Interviewer: A binder at this site on bacterial DNA-deoxyinosine glycosylase must pair with arginines and lysines while covering greasy side chains on exposed loops. How does a 63-residue minibinder manage both?

The target is: MIETPDFNLSFEPLIFQNTEILILGSLPGRKSIELNQYYGHSRNRIWSILSYLKEKETPINYNDKKVFLNSLKIGLWDVAKSAIRKGSLDSNIKDERPNNIDLLTKTNPSIRIIGFNGKKSEQMFHKFFKLNPNIKYVSLPSSSPANMAINFENICKKWSQLFL

The starting binder is: QPEFEFEVKGVDVEEMDDAEQKTFYEAALEQVKNGGDFGLTEEKRAQVISSIEEQIKAAEAAQ

This is the structural model for those sequences.
Amino acid sequence: MIETPDFNLSFEPLIFQNTEILILGSLPGRKSIELNQYYGHSRNRIWSILSYLKEKETPINYNDKKVFLNSLKIGLWDVAKSAIRKGSLDSNIKDERPNNIDLLTKTNPSIRIIGFNGKKSEQMFHKFFKLNPNIKYVSLPSSSPANMAINFENICKKWSQLFL
Amino acid sequence: QPEFEFEVKGVDVEEMDDAEQKTFYEAALEQVKNGGDFGLTEEKRAQVISSIEEQIKAAEAAQ
Repeated sequence: MIETPDFNLSFEPLIFQNTEILILGSLPGRKSIELNQYYGHSRNRIWSILSYLKEKETPINYNDKKVFLNSLKIGLWDVAKSAIRKGSLDSNIKDERPNNIDLLTKTNPSIRIIGFNGKKSEQMFHKFFKLNPNIKYVSLPSSSPANMAINFENICKKWSQLFL
Repeated sequence: QPEFEFEVKGVDVEEMDDAEQKTFYEAALEQVKNGGDFGLTEEKRAQVISSIEEQIKAAEAAQ
């Protein structure tokens, strides 16, 4: 396939030896791709949400973010391996091909919870995969700055389901 | 059940710089407060307003 300006590839999974919680987005945003970092947009709330819930200082540089995730037993990936998308909006994602999430969970059996970061991630997951009876699936409001539906207090309440 | 989402169709907030985001959020706030109900319950409308106000404050702090 010839790469075009709208063709996007997701990252490799960010997984640690004893990851228990996998958070799935749909496809990385443009800022994340530019930085080669998960959730690289400065307005993405995932880092402040997790630090608030676990009562830890919010990490700033990416190496500290990876150490932080490891300490919480949280891994990251996206449902789409590749897709066509103009800009960064989830609503613009087309022609998605999925990552092999079944293989990831098979080879990382400590994963017991999958959280869907946003509606598009969850919809895309159900398009390609059946539910694994050994995994608890949690719907999460999107941490993206584009999501104006929910304030910080209430998004943290929803995201706390990851730790119950 | 997928989570409730609220965004302006066709607007790519993540492509904006901080000043552009602040201007966008201010316009969105005015529309939600004064422009119509957007099919929102009173509770969801209050959540949207609170969320936008937080985003404006965060954009100001980053400048």

Designer: Its long opening loop offers acidic side chains to target R30, R43 and K158, while two helices gather around target M148. All structures and binding changes here come from computation, with nothing measured at the bench.

Interviewer: Binder E15 forms a salt bridge with target R30, and helical A58 grazes target R43. Does E15R/A58G give better predicted affinity than the start?

Designer: No, far poorer, with no reliable pose. Arginine facing arginine probably turns attraction into repulsion, though glycine may also loosen the helix.

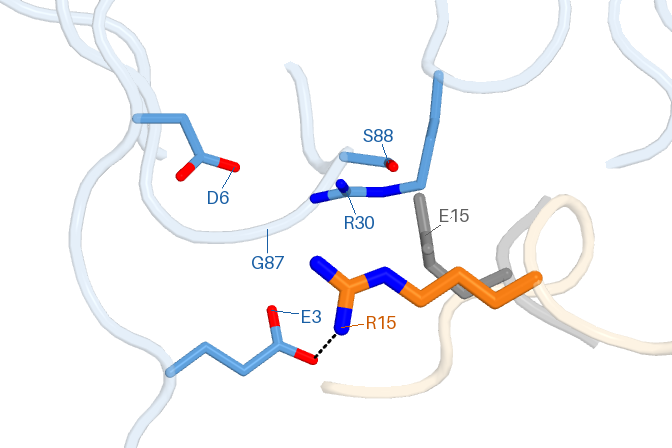
E15R near target R30, G87 and S88, with the old side chain gray, the new one orange and target residues blue. Only one of the repeated predictions is pictured each time, with dashes for its possible hydrogen bonds; the text follows the consensus of the predictions, so the two can differ.

Interviewer: In the binder's helices, E20 has no steady contact and Q55 only brushes the target around P145. Does E20Q/Q55L leave predicted affinity intact?

Designer: It actually increases, making this the running best. Q20 stays uninvolved, while L55 and binder A28 now pack on target M148, replacing binder S51 there. A more hydrophobic surround plausibly suits that methionine.

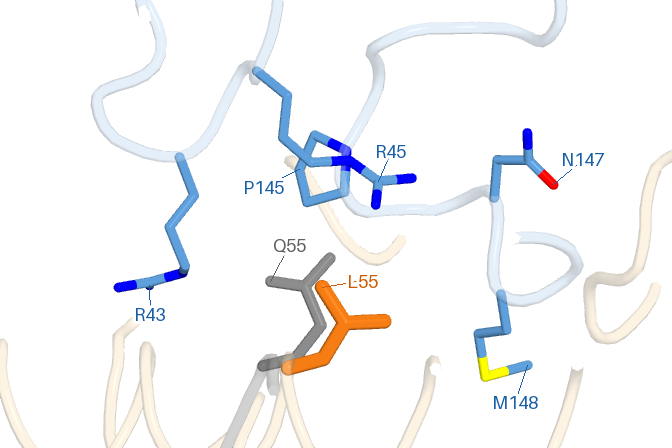
Q55L with target P145, N147 and M148.

Interviewer: Binder Y25 hydrogen-bonds to the target's P145 backbone and covers M148, while binder Q47 bonds to target N154. With Y25L/Q47V, is the binder predicted to become less sticky?

Designer: Yes, much less. L25 keeps M148 and V47 reaches target I150, but neither side chain can hydrogen-bond. Losing both polar links may be the cost.

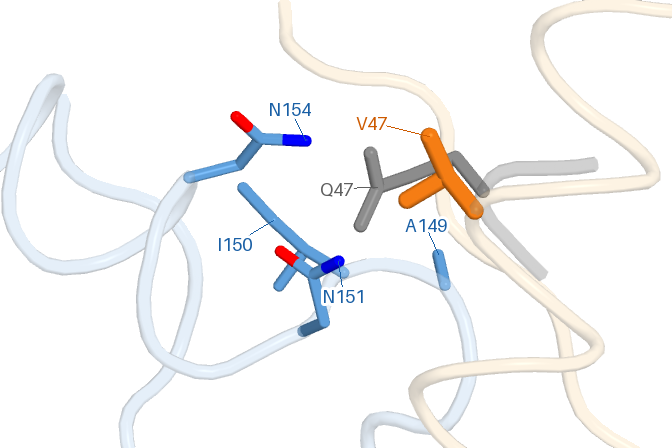
Q47V with target I150, N151 and N154.

Interviewer: Binder Q21 hydrogen-bonds to target R43. Does Q21W/Q47V, again replacing the N154 partner, improve on the running best's predicted affinity?

Designer: No, it is poorer. W21 spreads over target H41, R43, P145 and A146, but the pose shifts and V47 hardly reaches the target. The added packing apparently cannot offset the lost bonds and displacement.

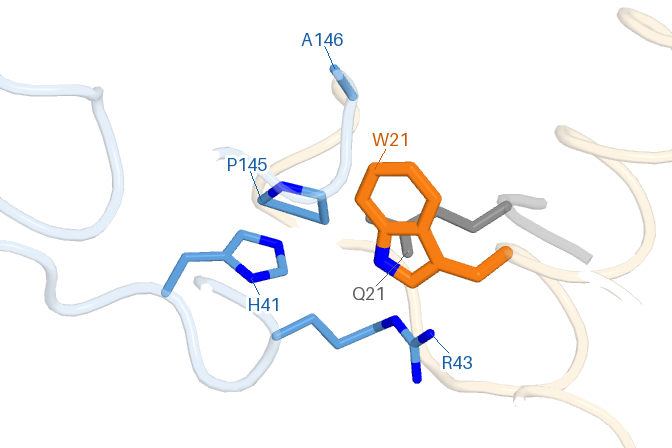
Q21W with target H41, R43, P145 and A146.

Interviewer: Binder G10, in the loop, grazes target L89, and binder S50 bonds to target N151. Does predicted affinity survive G10I/S50G?

Designer: No, it drops sharply, and no dependable pose emerges. The loop may need glycine's flexibility, while the second helix may tolerate glycine badly.

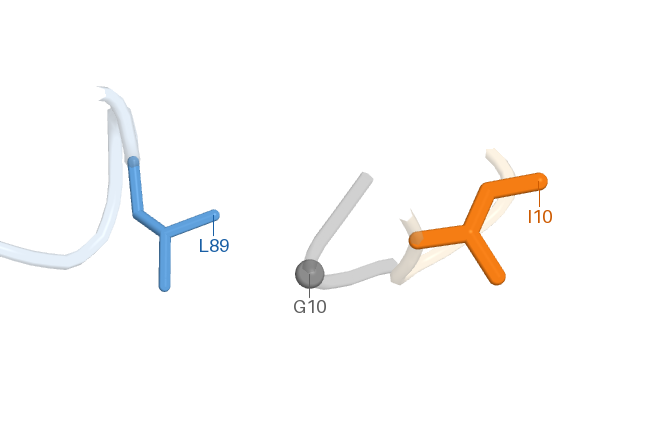
G10I beside target L89.

Interviewer: Binder E3 pairs with target K158, D18 with target R43, and Y25 with the target's P145 backbone; binder M16 has no steady partner. Is E3Q/M16N/D18E/Y25F expected to be less sticky?

Designer: Yes, far less, with no convincing placement. Removing E3's charge and Y25's hydroxyl could each matter, but four edits obscure the cause.

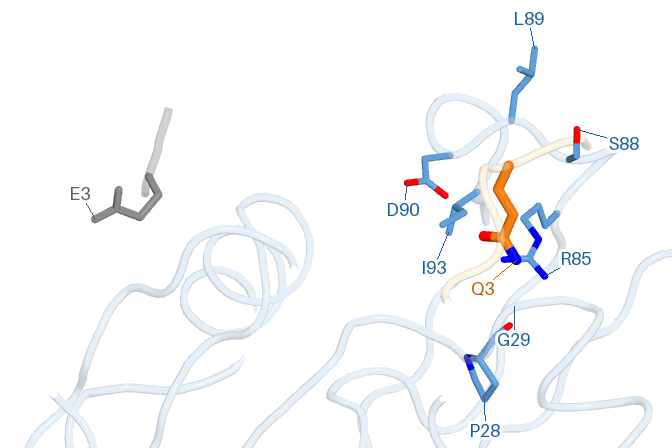
E3Q, with target R85, S88 and L89 among the residues drawn.

Interviewer: Besides E3's salt bridge, binder E5 bonds to the target's K119 backbone and binder F24 packs on target M148. Does E3A/E5G/F24N give better computed affinity?

Designer: No, far poorer, and the pose is uncertain. Stripping two acids from the loop and a ring from the hydrophobic patch probably removes too many supports.

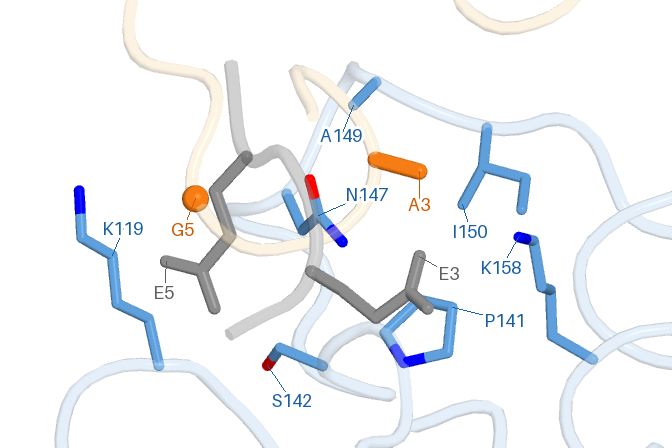
E3A and E5G with target K119, P141 and K158.

Interviewer: Binder F6 lies on target M148 and A149, Q21 bonds to target R43, and binder G39 and K57 have no steady contacts. Does F6Y/Q21Y/G39N/K57A preserve predicted affinity?

Designer: Affinity actually rises, so all four carry forward. Y6 keeps the same packing and backbone bonds. Y21 packs on target R43 and P145 and bonds to the latter's backbone, while binder F4 settles against target P141 and K158. Tyrosine's ring and hydroxyl may suit position 21, though no edit is isolated.

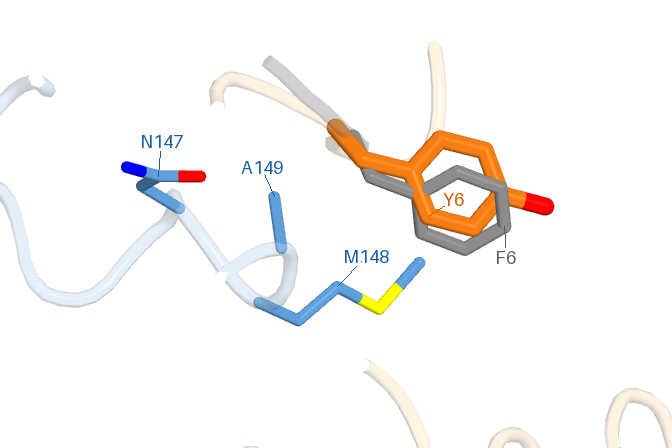
F6Y with target N147, M148 and A149.

Interviewer: Binder M16 now bonds through its backbone to target R43, and Q47 bonds to target N151 and N154. Does M16L/Q47H make the binder less sticky in the predictions?

Designer: Yes, less sticky. L16 retains the backbone bond, but H47 merely rests against N154. The ring probably cannot reproduce the flexible amide's hydrogen bonds.

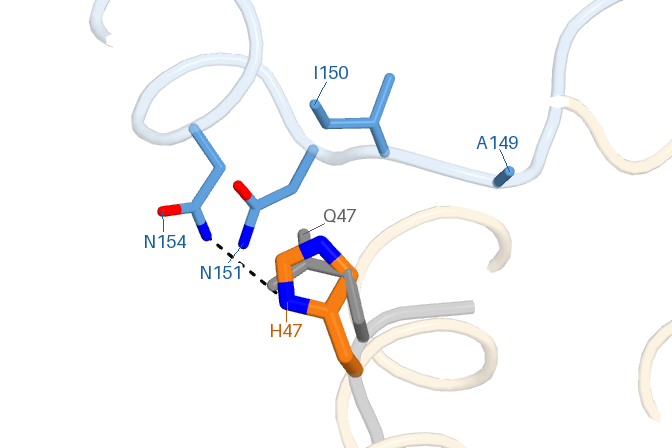
Q47H with target I150, N151 and N154.

Interviewer: Binder K44 has no steady partner, and S50 bonds to target N151. Does K44Q/S50E beat the running best on predicted affinity?

Designer: No, it is about equal and is not kept. Q44 stays uninvolved and E50 only skims N151, suggesting that the serine's bond is dispensable.

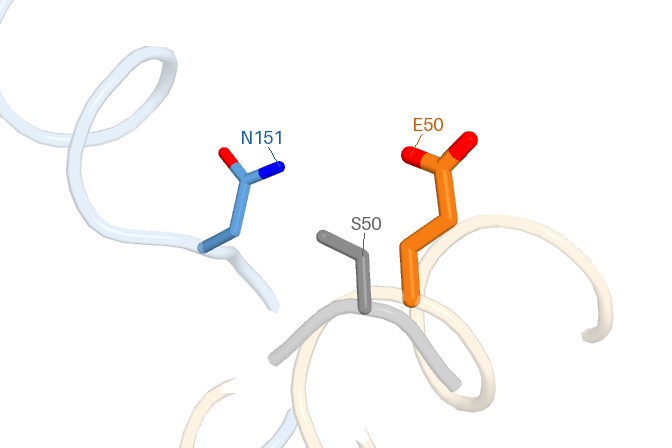
S50E beside target N151.

Interviewer: Binder F4 packs on target P141, I150 and K158, and E15 pairs with target R30. Does F4Y/E15K leave modelled affinity intact?

Designer: No, it falls steeply, leaving no trustworthy pose. Again a positive charge replaces R30's partner, so repulsion is a likely cause, although the added hydroxyl could contribute.

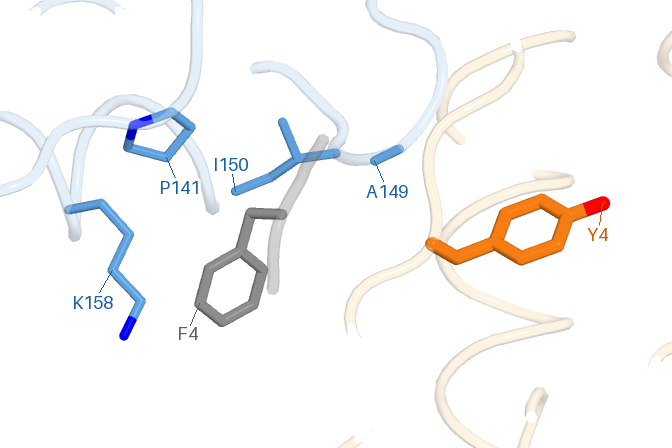
F4Y with target P141, I150 and K158.

Interviewer: What about F4N/Q47Y, changing that same binder ring and the glutamine bonded to target N151 and N154? Is it predicted to be less sticky?

Designer: Yes, much less, without a settled pose. Asparagine offers little hydrophobic surface, and tyrosine may be too bulky beside the target's asparagines.

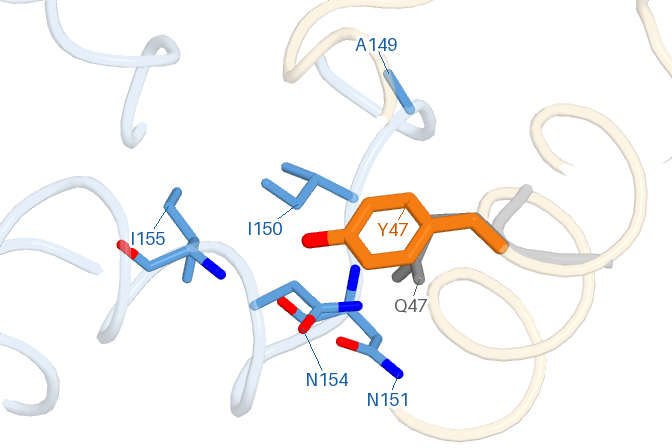
Q47Y with target I150, N151 and N154.

Interviewer: Binder D17 grazes target R43, Y25 bonds to the target's P145 and A146 backbone and covers M148, and S50 bonds to target N151. Does D17S/Y25L/S50E give better predicted affinity?

Designer: Yes, and it becomes the running best. All three new residues touch the target only lightly, while binder E3 regains target S139, L140 and P141 as F4 withdraws. The contacts do not readily explain the gain. Still, Y25L is tolerable here, which points suspicion toward Q47V in their earlier pairing.

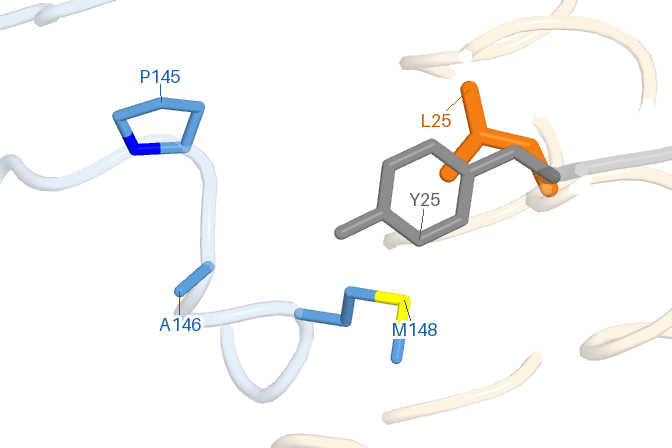
Y25L with target P145, A146 and M148.

Interviewer: Binder Q1 bonds to target S139, E5 to target K119, and both Y6 and S51 to the target's M148 backbone. Is predicted affinity intact with Q1H/E5Y/Y6R/S51F?

Designer: No, it drops heavily, with no credible pose. Phenylalanine cannot make serine's side-chain hydrogen bonds, and arginine probably suits the hydrophobic patch poorly, but the causes are entangled.

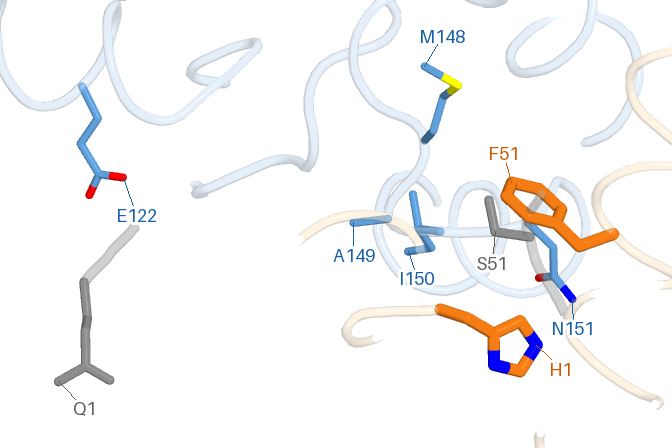
S51F and Q1H with target E122, M148 and I150.

Interviewer: Binder P2 packs on target K119 and E122, Y21 lies on target R43, and E50 skims target N151. Would P2Y/Y21F/E50S be less sticky, by prediction?

Designer: Yes, less sticky, even though Y2 bonds to E122, S50 regains its N151 bond and F21 keeps R43. Binder E3 slips off target S139 through P141, perhaps because proline was shaping the loop.

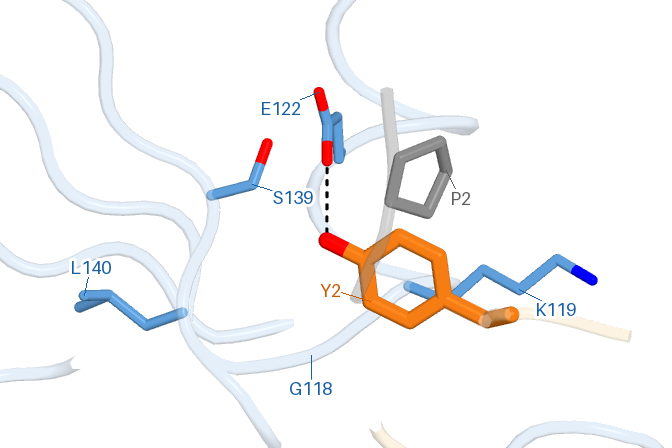
P2Y with target K119, E122 and S139.

Interviewer: Next is P2N/E3N/V13L/Y21E. It changes that proline, the partner of target K158, a valine on target P145 and A146, and the ring on target R43. Is computed affinity better?

Designer: No, far poorer, and the binder has no clear placement. E21 could in principle pair with R43, but any benefit seems outweighed by disruption to the loop.

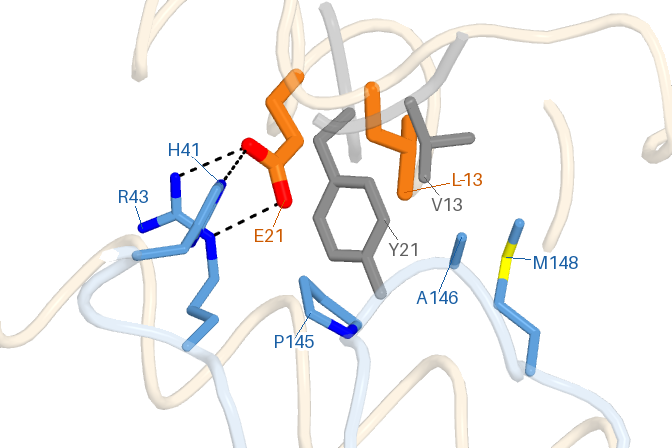
V13L and Y21E with target R43, P145 and A146.

Interviewer: Binder P2 sits on target K119 and E122, and E15 engages target R30 and S88. Does predicted affinity hold with P2L/E15D?

Designer: No, it drops greatly. The shorter D15 keeps the salt bridge but loses S88, L2 moves to target A149, and binder E3 leaves target K158. Keeping the charge seems insufficient when the loop rearranges.

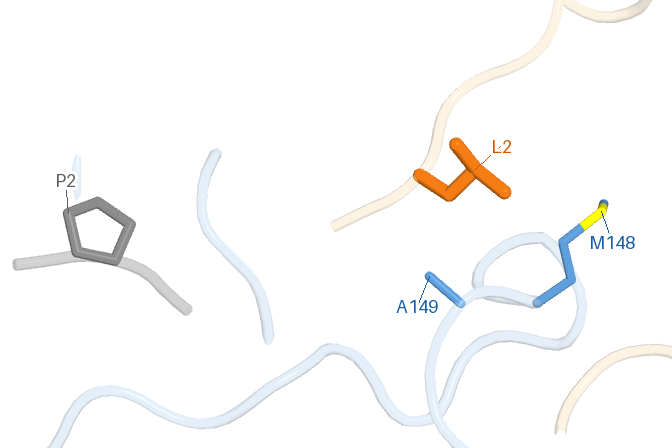
P2L with target M148 and A149.

Interviewer: Which design comes out best overall?

Designer: The one carrying F6Y/D17S/E20Q/Q21Y/Y25L/G39N/S50E/Q55L/K57A. It is predicted to bind far better than the start, with a confidently modelled interface.

Its sequence is: QPEFEYEVKGVDVEEMSDAQYKTFLEAALEQVKNGGDFNLTEEKRAQVIESIEELIAAAEAAQ

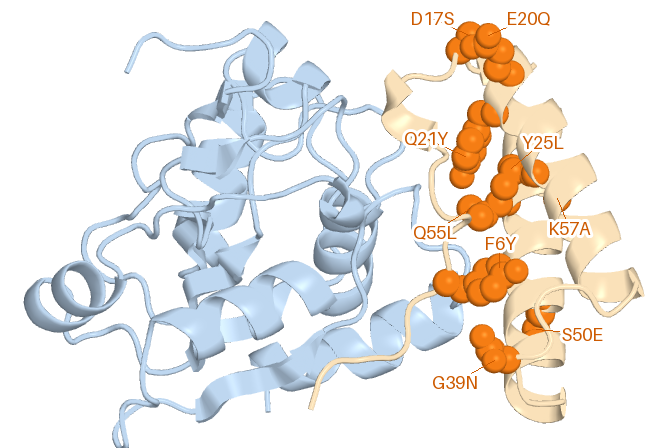
The final complex, with the target pale blue, the binder pale orange and side chains changed from the start as orange spheres.

Interviewer: So what does this target want from a binder?

Designer: The predictions favor acids facing its positive charges: binder E3 at target K158, E15 at R30 and D18 at R43. They also favor hydrophobic cover for target M148, from binder Y6, F24, A28, I52 and L55, and a tyrosine at binder position 21 against target R43. Binder Y6 and the small, polar S51 add hydrogen bonds to the target's backbone around M148.

They disfavor a positive charge at binder position 15, removing the acid at 3, and replacing P2, F4 or Q47, although Q47 has no steady contact in the final model. Every mutant changed several residues, so these preferences are inferences, best supported where different substitutions at one position fared alike.